A binder for this site on dephospho-CoA kinase from Gammaproteobacteria had to cover exposed nonpolar side chains while accommodating the polar groups between them. The surface runs from one helix through a loop and a strand to another helix, and mixes leucines and an isoleucine with aspartates, arginines and a histidine. All structures and outcomes described here were predicted computationally, not measured by experiment.

Target sequence: MLIIGLTGGIGCGKTTVSQLFENANVPVIDADEISRAIVKTGQPALSLLTSAFGGEILSPDGSLNKSYLRELVFNHPNNKEKLENILHPIIYQKMYQQLAKHKSPYGILSIPLLFETNHRKKVDRVLVVDCSEETQRNRVKARDEFDDSMIDSIIKAQCTRPFRLLHADDILNNDNSLDNLEKDVSRLHNTYLKMSADQVQTRQGDKE

Starting minibinder, 73 residues: SLEEFRELLRNDPAFRAKIKRILYEGKGDPQWRALYERVSGLIDRGEYDKITDEEKERVVELRLKNLEDRLRQ

This is the structural model for those sequences.
């Protein structure tokens, strides 16, 4: 199975792109949904976190106290690294397991911080959902009612648009109409189907 | 930023190779040939400080064009 890593800046429309691929019967696995699921009460990852950081990370009802965990890592790079070393292998293992349930020629892992976490090697190709900074600001302001200072902070925390463009394998621009985006997704879908078919033919030819 | 771009070129051979590949993809287009010749030459000579902010922005613009062209072939 060809594995596509989907990423992009805040407000560029990763959710819209994911839906368009799902409408074409492409499996899309959302890393944020996996992250939230693996730390629910009773999950093995929550027990690993409790063993690593102590019971203070739990709320009185036994669920993960996300605010406490966020503060625990905020000014403590060692704690952030420790957390990530526990969670990232589990998240990717779960995402690959979810993809393996499908007989699709290719699949998508939606990974918002793919470049920032340096996880390019986890996927075969990187697809960037791109838009201008003006579009990012307008959509985030309309959706989340953040002031300009908060928007600047969020954009600053992400890798830059030039960085994403220089490191992307493929791009979908979402500055224009939904109809244009749908056409571009359809073209890229056909490209990925062809790449997946060529990959199978190459492996069969290498049996000799 | 421009200085971050130059620093990556100085310190990362894979980044240098990527930028040269992006520039090479523009060599057959009269709009981009001068950029290819000048900036690829500067990279080959290690003259990273001579790359201007305008030239960096044009490399990114060329990258975007190349990505869009591949999508629409």

In the starting model, binder residues Phe5, Phe15, Ile19, Val60 and Arg63 gathered around target Leu166. Farther along the binder's fourth helix, Leu67 lay against target Asp170 and Ile171, Leu71 against Asp184 and Leu188, and Arg72 formed a salt bridge with Asp184. Each mutant was made from the current lead, initially this design, and compared with it.

Lys18Arg, in the binder's second helix, scored above the starting design. The lysine had donated a hydrogen bond to the backbone of target Leu166, whereas the arginine rested against target His167. Its flat guanidinium group may have suited the histidine ring well enough to offset a new proximity to target Arg120, which carries the same charge. This mutant became the current lead.

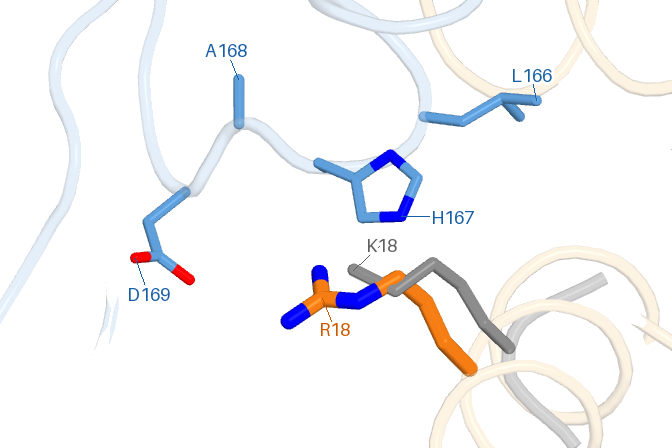
Lys18Arg, with the old side chain in gray, the new one in orange, and target Leu166, His167, Ala168 and Asp169 in blue. In every panel, a dashed line is a polar contact in that particular model; a bond that most other predictions lack is treated as absent in the text.

Leu71Met, in the fourth helix, was disfavored by the calculation. Leucine had sat against target Asp184, but the methionine mutant could not be placed reliably, so its contacts were unknown. A flexible, unbranched chain may have fitted this spot less well. Leu71 was kept.

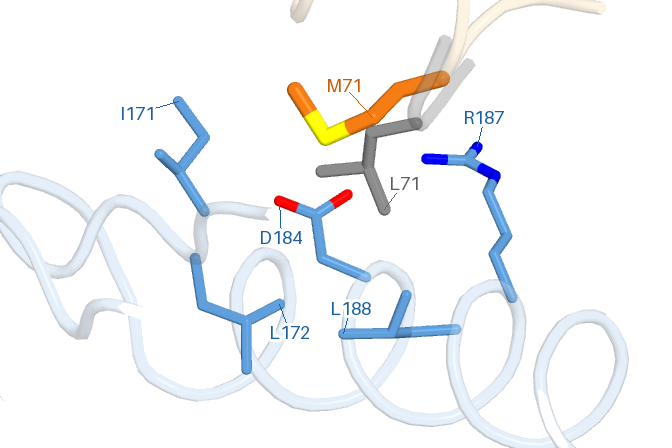
Leu71Met, overlaid on the earlier design's pose, with target Asp184, Arg187 and Leu188.

Val60Trp, also in the fourth helix, scored far below the current lead and was dropped. Valine had fitted against target Pro162 and Leu166, and no dependable binding arrangement emerged with tryptophan. The indole was probably too large for a space that a small branched side chain already filled.

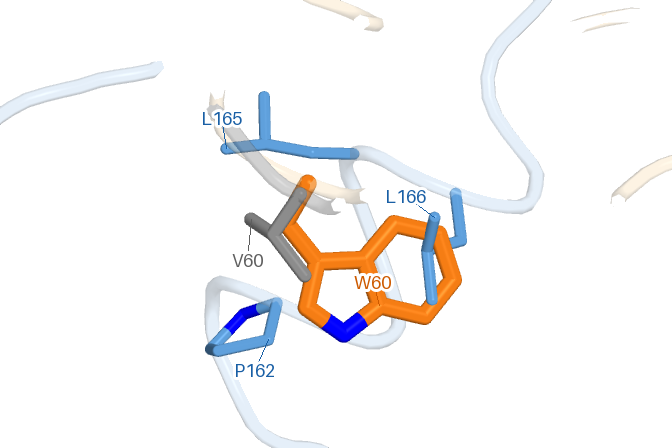
Val60Trp, superimposed on the earlier design's pose, beside target Pro162, Leu165 and Leu166.

The Arg18Glu mutant was predicted to bind much more weakly. Arginine had leaned on target His167, while the glutamate version had no well-defined position on the target. An acid might have seemed a better neighbor for target Arg120, but it would also have faced Asp169 and the nearby backbone carbonyls, which plausibly mattered more. The substitution was discarded.

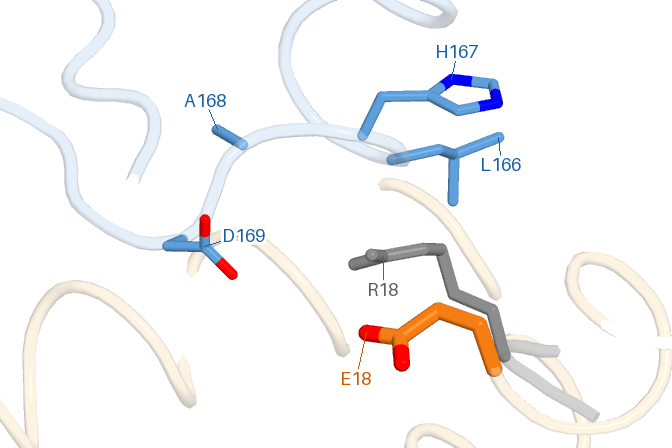
Arg18Glu with the target segment from Leu166 to Asp169.

Arg18Val was also strongly disfavored by the calculation. The modelled complex was too uncertain to show what replaced the contact with target His167. Since valine is uncharged, repulsion alone could not account for both losses at this position, and the likelier requirement was a long, positive side chain able to donate hydrogen bonds. Arg18 stayed.

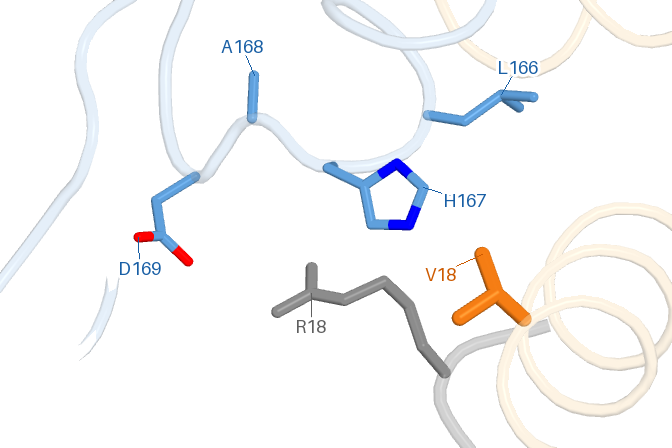
Arg18Val near target Leu166, His167, Ala168 and Asp169.

Leu8Glu, in the first helix, was favored by the calculation. Leucine's nonpolar contact with target Phe163 gave way to a hydrogen bond from glutamate to target His167. Binder Arg18 also gained a hydrogen bond to the backbone of target Ala168 and a salt bridge with Asp169. The benefit may therefore have come from a small polar network around the target loop. Glu8 joined Arg18 in the current lead.

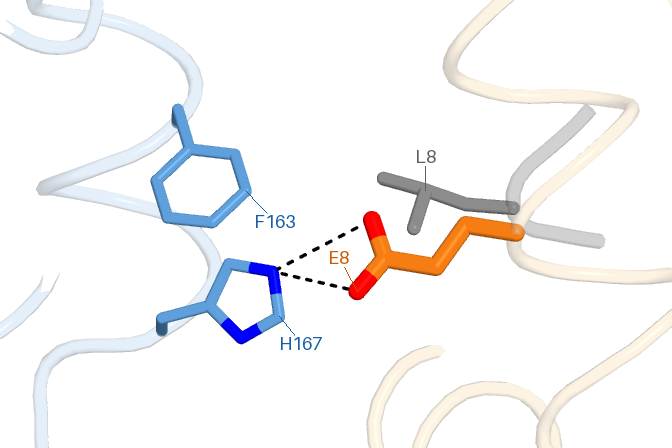
Leu8Glu beside target Phe163 and His167.

With Glu8Tyr, the design scored far below the current lead. Tyrosine gave up the hydrogen bond to target His167 and lay against Phe163, as leucine had, while binder Phe15 gained contact with target Leu166. The added packing evidently did not compensate. Taken together, the residues tried here suggested that pairing with the histidine was worth more than covering the phenylalanine, and Glu8 was retained.

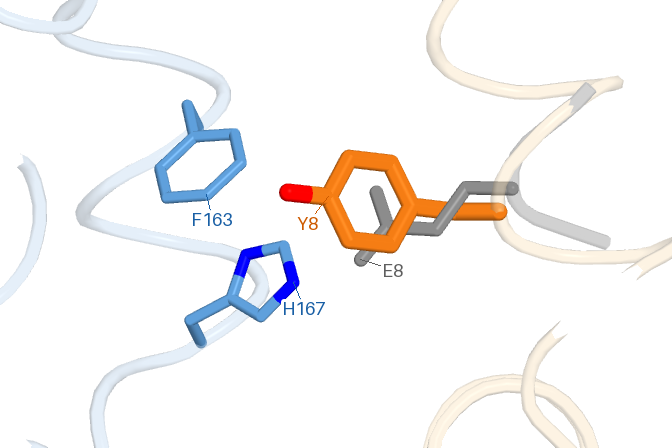
Glu8Tyr with target Phe163 and His167.

Arg63Glu, in the fourth helix, was heavily disfavored and was not carried forward. Arginine had hydrogen-bonded to the backbone of target Leu165 and Ala168 while lying against Leu166; the mutant gave no trustworthy model of the complex. A glutamate side chain is shorter and cannot donate hydrogen bonds to backbone carbonyls, so the substitution probably removed a central polar anchor.

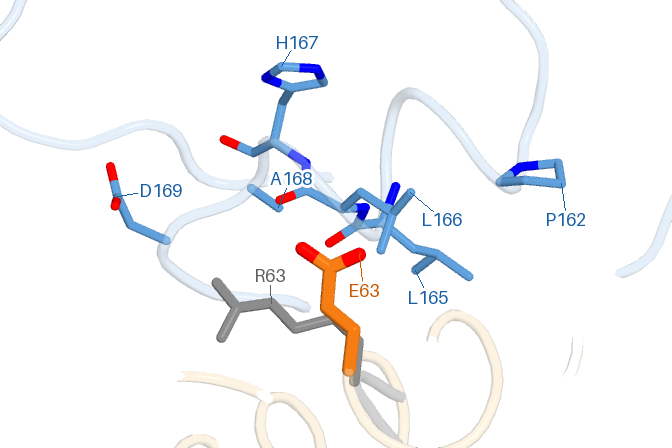
Arg63Glu, laid onto the earlier design's pose, with target Pro162 and Leu165 through Asp169.

Glu68Leu, farther along that helix, was predicted to bind more tightly. Glutamate had only grazed target Ile171, and leucine made similarly light contact with Ile171 and Asn173. Elsewhere, binder Phe15 gained packing against target Leu166, and binder Arg70 lost a hydrogen bond to the backbone of target Asp169. Removing a negative charge beside a nonpolar residue and an acidic stretch of the target may have helped, though the contacts did not settle the cause. Leu68 was carried forward.

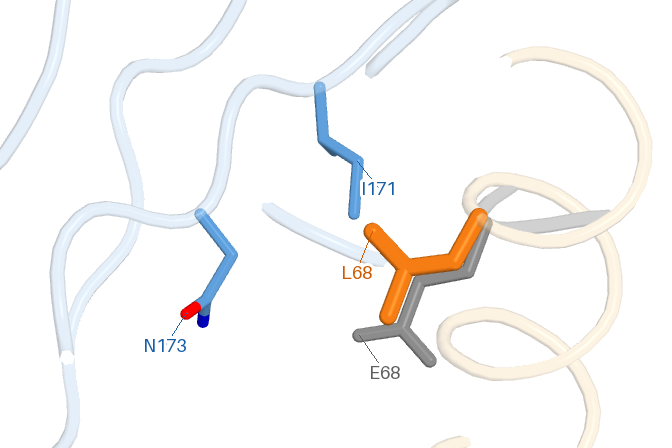
Glu68Leu next to target Ile171 and Asn173.

Lys56Tyr, earlier in the fourth helix, scored above the current lead and was adopted. Lysine had made no persistent contact with the target, whereas tyrosine brushed Pro162 and Leu166. The ring may have extended the cover over the edge of this nonpolar patch, although so light a contact offered only a tentative explanation.

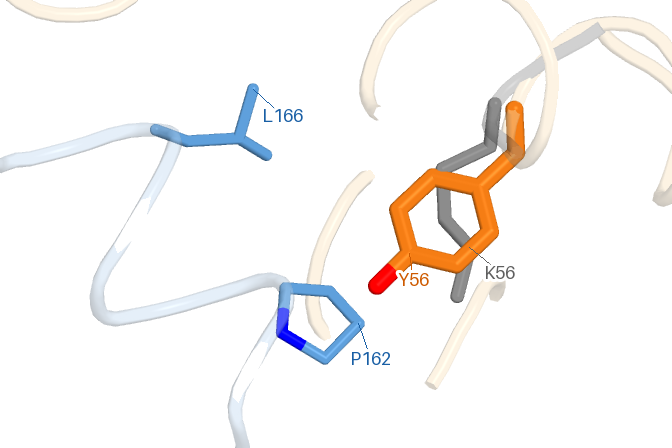
Lys56Tyr with target Pro162 and Leu166.

For Val59Ser, one helical turn away, weaker binding was predicted. Both side chains made only glancing contact with target Leu166, so the contacts did not explain the difference. A small hydroxyl-bearing residue may have been less suited to the nonpolar surroundings of that leucine. Val59 remained.

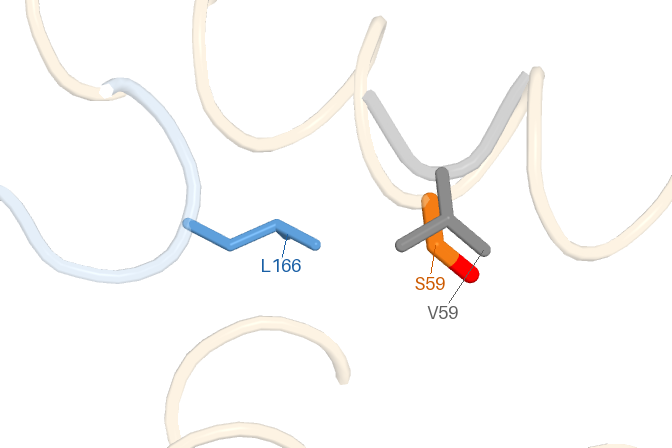
Val59Ser beside target Leu166.

Arg72His, near the binder's C terminus, scored about level with the current lead. Arginine had formed a salt bridge with target Asp184 while pressing against the like-charged Arg187. Histidine made a hydrogen bond to Asp184 instead. Giving up an attraction and a repulsion together may have left the balance unchanged, and the current lead kept Arg72.

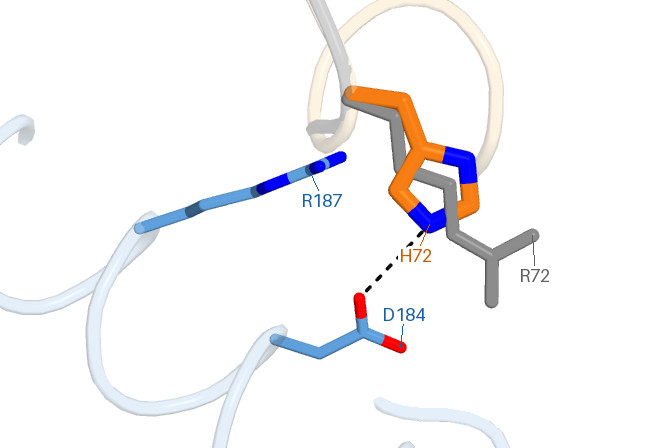
Arg72His with target Asp184 and Arg187.

Leu71Trp was strongly disfavored by the calculation. Leucine had contacted target Asp184 and Leu188; tryptophan kept the Leu188 contact and hydrogen-bonded to the backbone of Ile171. Binder Leu68 settled against target Ile171 and binder Arg70 regained its bond to the backbone of target Asp169, but binder Arg72 lost both its salt bridge with Asp184 and its proximity to Arg187. The bulky ring seemed to have rearranged the end of the helix at a cost the new contacts did not repay. The mutant was set aside.

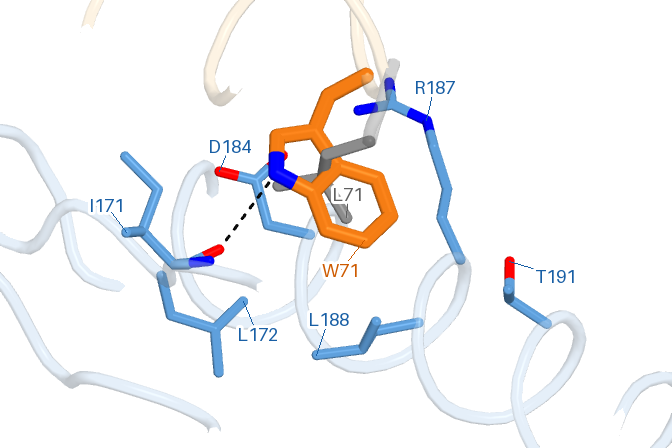
Leu71Trp among target Ile171, Leu172, Asp184, Arg187, Leu188 and Thr191.

Leu68Phe scored below the current lead. Leucine had skimmed target Ile171 and Asn173, while phenylalanine reached only Ile171, and just as lightly. The larger ring thus added no packing, which suggested that shape mattered here as well as nonpolar character. Leu68 was kept.

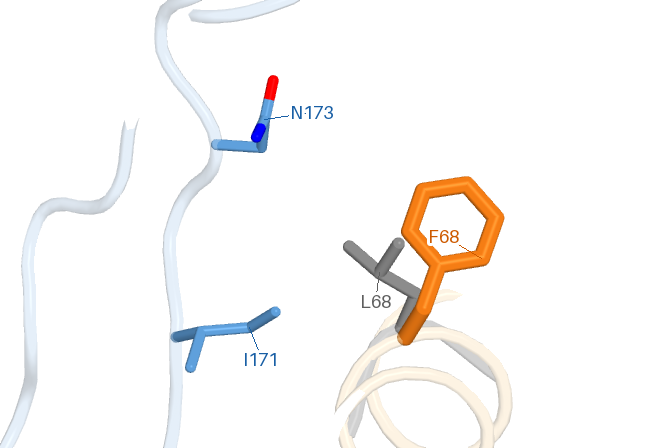
Leu68Phe near target Ile171 and Asn173.

The Leu71His mutant was predicted to bind more weakly. Histidine preserved leucine's contacts with target Asp184 and Leu188 and added Leu172. Binder Leu67 and Leu68 gained packing against target Leu165 and Ile171, respectively, binder Arg70 bonded to the backbone of target Asp169, and binder Arg72 no longer lay close to target Arg187. These changes looked helpful and did not account for the result, though partly burying a polar ring may have been costly. Leucine stayed, having outscored methionine, tryptophan and histidine.

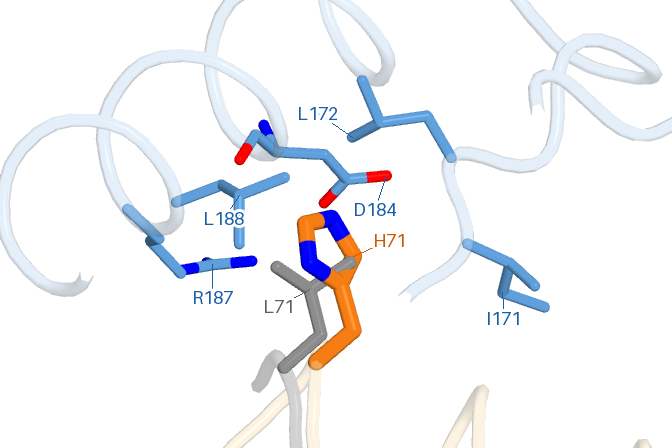
Leu71His with target Ile171, Leu172, Asp184, Arg187 and Leu188.

Phe15Ile, in the second helix, made no appreciable difference to the calculation. Phenylalanine had touched target Leu166 and His167, and isoleucine retained only His167, while binder Glu8 gained contact with target Phe163. An aromatic ring was apparently not essential here, but with nothing gained, Phe15 was left in place.

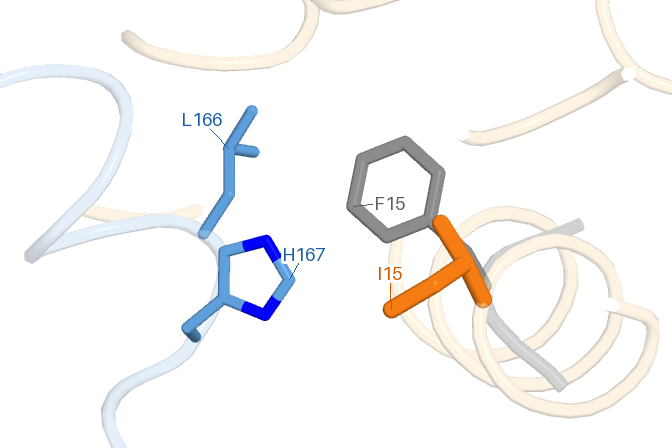
Phe15Ile beside target Leu166 and His167.

Glu55Asp, in the fourth helix, scored much the same as the current lead and was not adopted. Neither acid made lasting contact with the target, although binder Arg70 recovered its hydrogen bond to the backbone of target Asp169. The result was consistent with a charge-preserving substitution outside the interface.

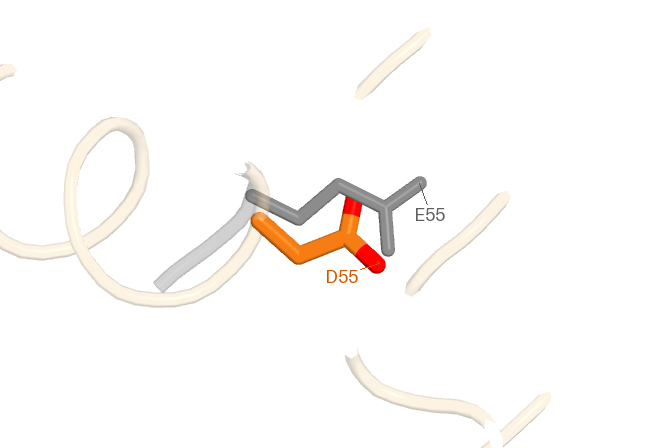
Glu55Asp, with no target residue near enough to be drawn.

The best design overall carried Leu8Glu, Lys18Arg, Lys56Tyr and Glu68Leu. It scored far above the starting design, and its interface was predicted with confidence.

Final sequence: SLEEFREELRNDPAFRARIKRILYEGKGDPQWRALYERVSGLIDRGEYDKITDEEYERVVELRLKNLLDRLRQ

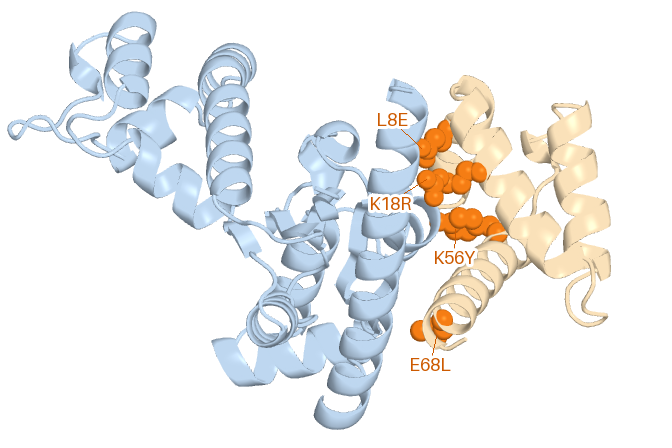
The final complex, with the target in pale blue, the binder in pale orange, and side chains that differ from the start as orange spheres.

The predictions favored a binder that surrounded target Leu166 with well-fitted nonpolar side chains and supplied polar partners to the adjoining loop. Binder Phe5, Phe15 and Val60 provided that cover, with isoleucine tolerated at position 15, and Tyr56 and Val59 preferred at the rim. Binder Arg63 engaged the target backbone at Leu165 and Ala168, Arg18 reached target Ala168 and Asp169, and Glu8 paired with target His167. Along the rest of the fourth helix, binder Leu64 met target Leu165, Leu67 met Asp170 and Ile171, and Leu71 met Asp184 and Leu188. Leucine was also the best residue tried at binder position 68, while either arginine or histidine at 72 served as a partner for target Asp184.

The calculations argued against glutamate at binder positions 18 and 63, valine at 18, tyrosine at 8, serine at 59, and aromatic bulk at 60, 68 and 71; even methionine at 71 fell short of leucine. Added contacts alone were a poor guide, and the predictions favored side chains whose size and polarity matched the part of the target they faced.